# Shaping a minibinder against a HIT family protein

A methionine on a loop of the target, a HIT family protein, offered a flexible, nonpolar side chain for a binder to settle around. The starting design, a helical minibinder of 93 residues, met this site with its first and third helices.

Target sequence: MATIFTKIINGEIPGTFVYQDDVCVAFLDVSPMTEGHTMVVPREEISHWIDADQDLLDHLMAVARQIGRAQQEALDCERIGLLVVGYEVPHLHIHVLPTNSMDDFDISDRAPMQTPEQLAGPAEKIRRALERKS

Starting binder sequence: SALKLIEFFVEAAEIRYGKTELAKRQIELFAKVAREGVAERAGEFSEAELEKAVNRIALHMVDALENEEDYSEDEVRDIVEDVFDEVEAERNQ

Structure prediction before any mutation:
Amino acid sequence: MATIFTKIINGEIPGTFVYQDDVCVAFLDVSPMTEGHTMVVPREEISHWIDADQDLLDHLMAVARQIGRAQQEALDCERIGLLVVGYEVPHLHIHVLPTNSMDDFDISDRAPMQTPEQLAGPAEKIRRALERKS
Amino acid sequence: SALKLIEFFVEAAEIRYGKTELAKRQIELFAKVAREGVAERAGEFSEAELEKAVNRIALHMVDALENEEDYSEDEVRDIVEDVFDEVEAERNQ
């Protein structure tokens, strides 16, 4: 069965996208650890990140860096955090997190699930910042 | 579409909250009643109005899951009906 991320990528269910290319997409996490919490996700379903080809990993990291720069410009944050986990959804995804302290890395303290309407503001800020850097 | 939005919320809620049998039952119940509510009103409400209702139903479901509520089917039907009534009342505002 296709993962929830593949369903989002294919348009079968909605996502709040901030970036797309031929290799990957980026969209907001619906239970964000911080405002603007974004996931960079390859279109290819690979369960565990260490099994991905080096060229794919290089591309994903380059996109994650672009997202992080946009987040730092657009949102109130001191540093950009990165996480790769994979226990909840077995589809490689890089969490890109605007952060201000170590407390922001507490997965158990995530926001309640949010609607696309609630995510629209942060997404637009990130999109505008990405457009200025292109 | 409103139906796709319901399925998004169901899948996301199962990932975030679906650890207990109580949460699984509540997610399934909200989903069932929301699908029925959308279907009943497809000819009367615009797609934008249906999606607005679904977003609000999802917020009620999230609140129920966060507070570990054990709503009956009748209680969920009342919640969903009230949401559609609210959306209808806002028409032309």

Every structure and binding outcome here was computed, not measured. Each trial altered the current lead, meaning the best design so far, and its substitutions were carried forward only if predicted binding improved.

## Helices 1 and 3 across the site

Trial 1 changed K to F at position 4 and E to K at position 66. The binder's K4 had hydrogen-bonded to the backbone of target G11 and rested against E12, while its E66 lay on target P112. Benchmarked against the current lead, the variant ranked lower for predicted binding. No reliable pose emerged. Phenylalanine's side chain cannot make that hydrogen bond, but the charge reversal could also have been responsible.

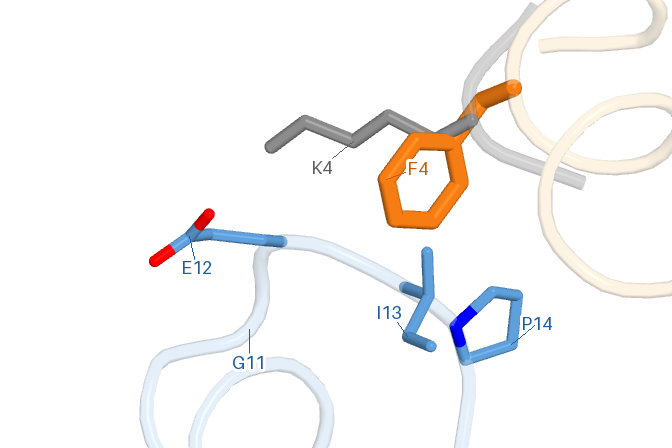
K to F at position 4, with the old side chain gray, the new one orange, and target G11, E12, I13 and P14 blue. These views use one predicted model apiece and draw its polar contacts as dashes; the text follows the consensus of the predictions, so the two can differ.

Trial 2 changed E to D at position 11 and N to D at position 55. The glutamate had touched target I4 and formed a salt bridge with K7, and the asparagine had met target T115. With the current lead as the baseline, the pair lowered predicted affinity. The binder's placement was uncertain, leaving shorter reach at 11 and added charge at 55 as possible causes.

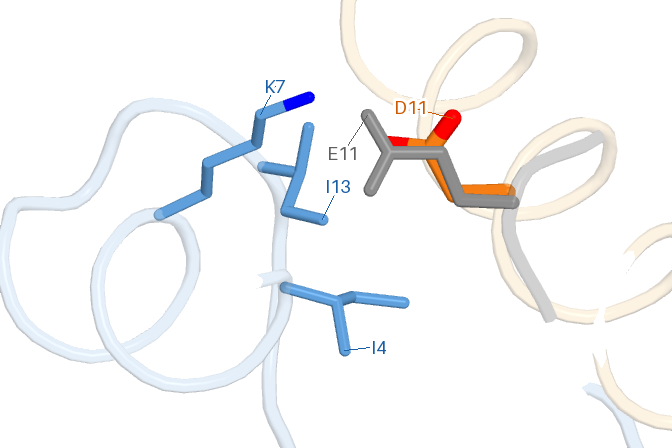
E to D at position 11, beside target I4, K7 and I13.

Trial 3 changed F to Q at position 8 and L to M at position 59. The phenylalanine had covered target I13, P14 and V30, and the leucine had leaned on target T115. This variant was predicted to bind worse. It could not be placed confidently. A polar amide probably suited that nonpolar patch poorly, although its effect was not isolated.

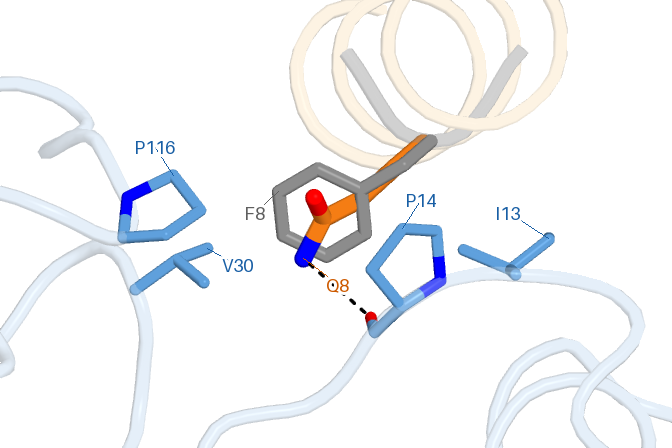
F to Q at position 8, with target I13, P14, V30 and P116.

Trial 4 changed A to G at position 12, where alanine had only grazed target I4, V30 and M113. Binding was expected to be on par with the current lead's, so alanine stayed. Glycine remained marginally near I4 and M113, and binder F8 traded target I13 for P116. The methyl group apparently contributed little.

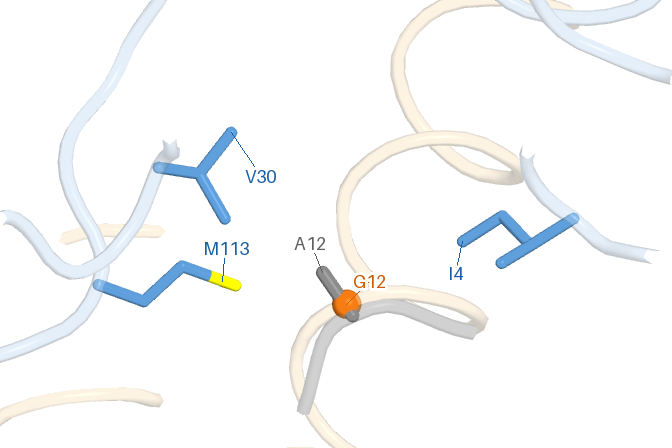
A to G at position 12, near target I4, V30 and M113.

Trial 5 changed E to D at position 11 and R to H at position 16. The glutamate had paired with target K7. The arginine had lain against target R110 and hydrogen-bonded to its backbone, despite their like charges. Against the current lead, the variant ranked lower for modelled binding. It had no dependable pose. Both trials with aspartate at 11 had now lost ground, but neither tested it alone.

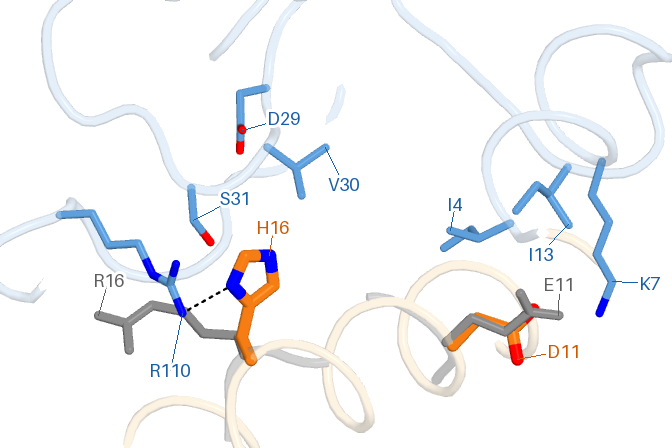
R to H at position 16 and E to D at position 11, with target residues including I4, K7, S31 and R110.

## Along helix 3

Trial 6 changed D to E at position 63, which had no consistent contact with the target. Predicted affinity stayed at the current lead's baseline, and the substitution was not kept. Glutamate found no stable partner either, as might be expected of a conservative change outside the interface.

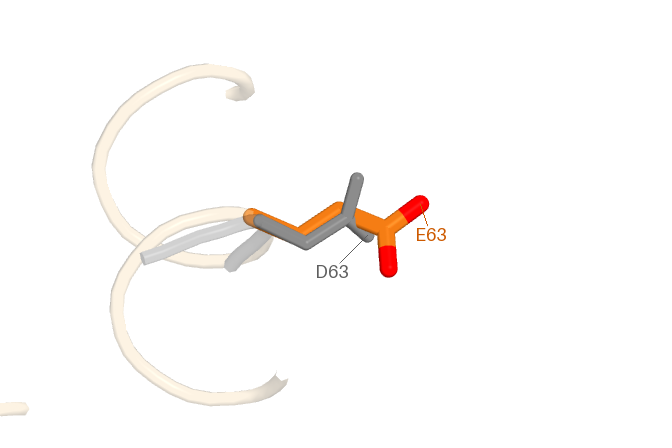
D to E at position 63, with no target residue near enough to draw.

Trial 7 changed N to T at position 55, where asparagine had rested on target T115. The prediction was that this variant bound worse. No trustworthy pose was available to explain why. Threonine branches close to the backbone, which may have disturbed the helix or its fit against T115.

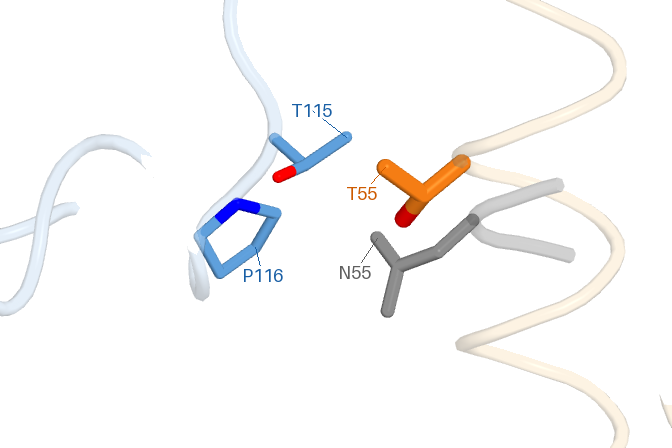
N to T at position 55, beside target T115 and P116.

## Helix 1 and its surroundings

Trial 8 changed R to I at position 16 and Q to T at position 26. The arginine had hydrogen-bonded to the backbone of target R110, while the glutamine, in helix 2, had no lasting target contact. Binding was expected to be stronger than the current lead's, and both substitutions were carried forward. Binder I16 nestled against target S31 and M113, T26 stayed out of the interface, and binder F8 shifted from target I13 to P116. Nonpolar packing and relief of charge repulsion plausibly outweighed the lost hydrogen bond, though T26 may have contributed.

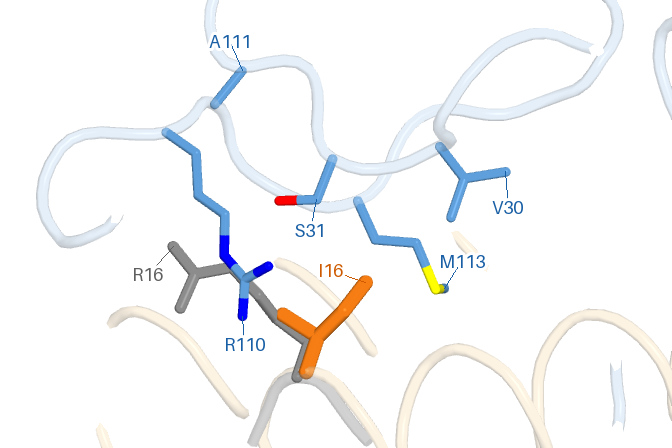
R to I at position 16, among target V30, S31, R110, A111 and M113.

Trial 9 changed F to W at position 8 and A to K at position 13. The phenylalanine had contacted target P14, V30 and P116, and the alanine had sat against target M113. Benchmarked against the current lead, the variant ranked far lower for predicted binding. It lacked a convincing pose. Both replacements were larger, so either could have crowded the interface.

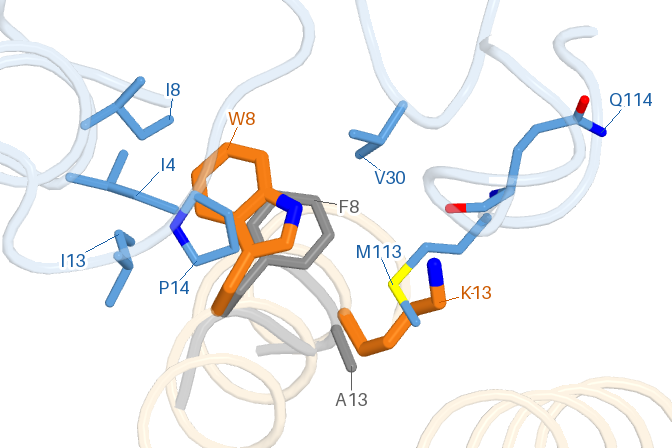
F to W at position 8 and A to K at position 13, laid onto the earlier design's pose near target I13, P14, V30 and M113.

Trial 10 changed K to A at position 4 and E to V at position 66, whose original residues had met target G11 and E12, and P112, respectively. The pair kept computed affinity at the current lead's level and was not adopted. Alanine only brushed the target, valine still reached P112, and binder F8 regained target I13. The hydrogen bond to G11 therefore looked dispensable here, making its loss a doubtful explanation for trial 1.

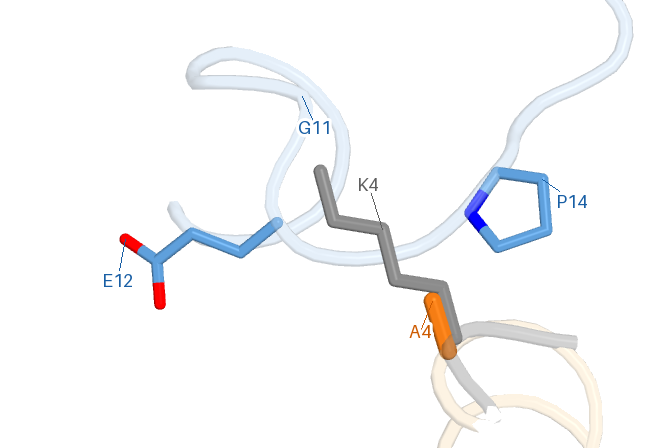
K to A at position 4, near target G11, E12 and P14.

Trial 11 changed F to L at position 9, where the ring had spanned target M113, T115 and P116. This variant was modelled as binding worse. Leucine reached only M113. Elsewhere, binder F8 gained target I13, and binder K4 lost its hydrogen bond. The smaller side chain seemed unable to cover the same surface.

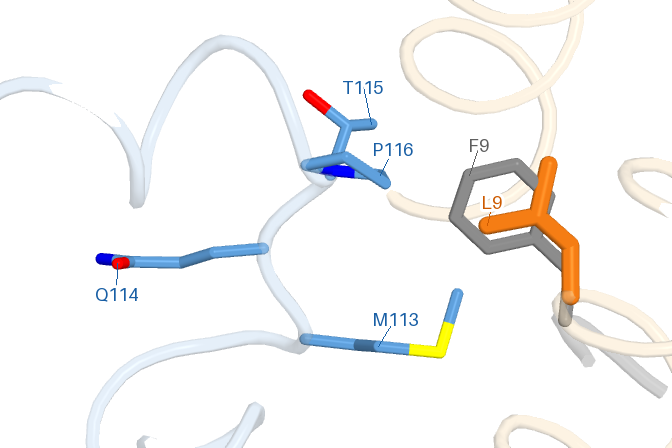
F to L at position 9, facing target M113, Q114, T115 and P116.

Trial 12 changed I to F at position 16 and K to R at position 19. The isoleucine had fitted against target S31 and M113, while the lysine, in a loop, had skimmed target E88. Expected binding was far weaker than the current lead's. The bound arrangement was unresolved. The ring may have been too bulky at 16, but the arginine could not be excluded as a cause.

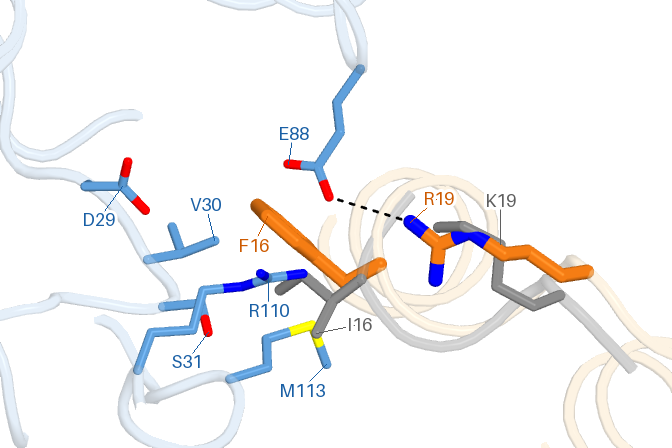
I to F at position 16 and K to R at position 19, with target residues including S31, E88, R110 and M113.

Trial 13 changed F to H at position 9, replacing the ring that lay across target M113, T115 and P116. Compared with the current lead, the variant ranked lower for predicted binding. Histidine retained only T115, binder K4 lost its hydrogen bond, and binder E11 no longer packed against target K7. Like leucine, this smaller and more polar ring probably offered too little coverage.

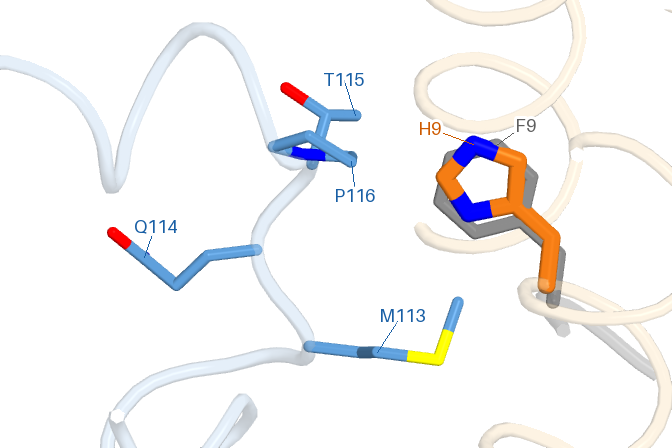
F to H at position 9, beside target M113, Q114, T115 and P116.

Trial 14 changed F to L at position 8 and I to Q at position 15. The phenylalanine had touched target P14, V30 and P116, and the isoleucine had touched target I4, E88 and V89. With the current lead as the baseline, predicted affinity fell steeply. No pose was credible. Reduced nonpolar packing at either position, or both, was a reasonable explanation.

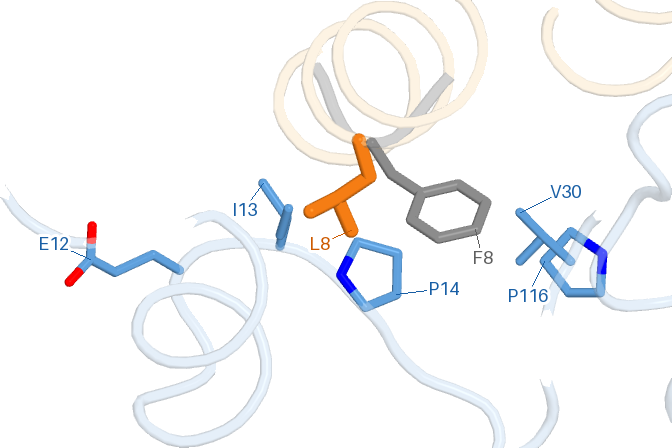
F to L at position 8, laid onto the earlier design's pose with target E12, I13, P14, V30 and P116.

Trial 15 changed A to V at position 2 and F to Y at position 9. The alanine had made no persistent target contact, whereas the phenylalanine had covered target M113, T115 and P116. The variant was predicted to bind better and became the current lead. Tyrosine preserved those contacts, valine stayed unengaged, and binder E7 picked up target I13. This fitted a preference for a full-sized aromatic ring at 9, but the contacts did not reveal which substitution produced the gain.

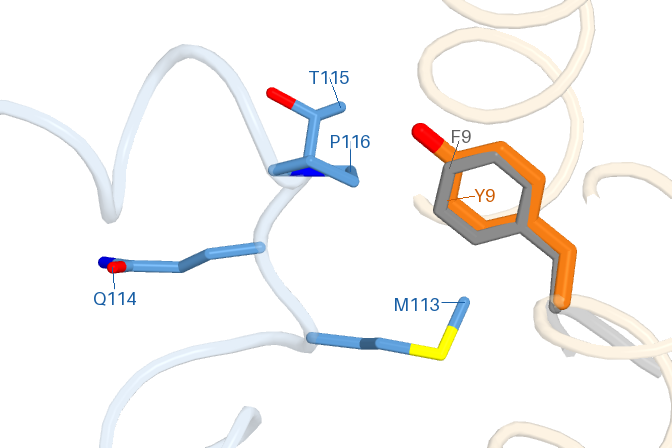
F to Y at position 9, against target M113, Q114, T115 and P116.

Trial 16 changed E to L at position 11, where glutamate had by now been touching target I4 and I13 while salt-bridging to K7. Binding was expected to be stronger than the current lead's, and the substitution was kept. Leucine rested on I4, and binder F8 recovered target I13. The salt bridge from 11 was evidently unnecessary. A nonpolar, helix-favoring residue may have suited this spot better, which would also fit the poor showing of the aspartate variants.

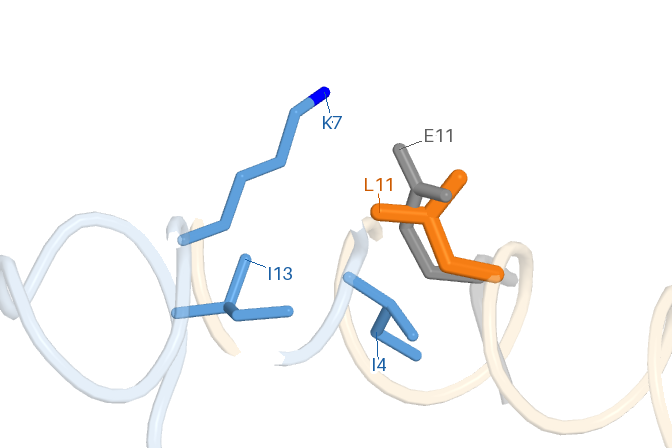
E to L at position 11, near target I4, K7 and I13.

## The whole interface

The design from trial 16 was the overall best, ranking far above the start for predicted binding, with a confidently modelled interface. It carried A to V at position 2, F to Y at position 9, E to L at position 11, R to I at position 16 and Q to T at position 26.

Final binder sequence: SVLKLIEFYVLAAEIIYGKTELAKRTIELFAKVAREGVAERAGEFSEAELEKAVNRIALHMVDALENEEDYSEDEVRDIVEDVFDEVEAERNQ

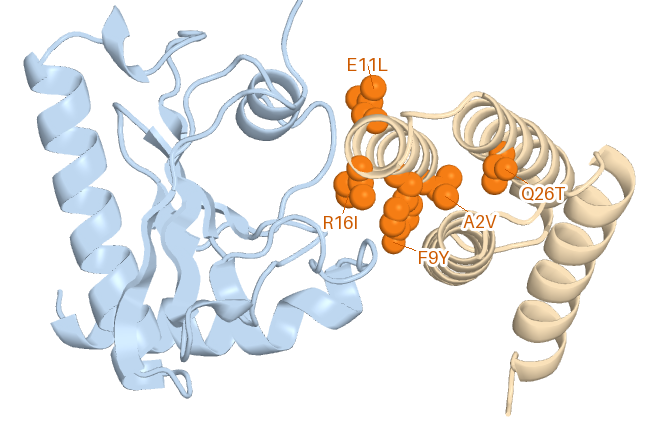
The final complex, with the target pale blue, the binder pale orange and the side chains that differ from the start as orange spheres.

The predictions favored a largely nonpolar face on binder helix 1. In the final model, aromatic F8 covered target I13, P14 and V30, and aromatic Y9 met target M113 and T115. Aliphatic residues completed the face: L11 on target I4, I15 on target I4, E88 and V89, and I16 on target S31 and M113. The binder's small A13 and its V62 also flanked M113, whose backbone accepted a hydrogen bond from binder Y17. Binder E7 now supplied the salt bridge to target K7, while L59 and E66 in helix 3 lay against target T115 and P112.

The predictions disfavored leucine or histidine at binder position 9 and threonine at 55. Less certainly, because the substitutions came in pairs, they argued against replacing F8, and against aspartate at 11, lysine at 13, glutamine at 15, and arginine or a ring at 16. They favored phenylalanine at 8 and tyrosine or phenylalanine at 9, supported by medium-sized nonpolar side chains at 11, 15 and 16.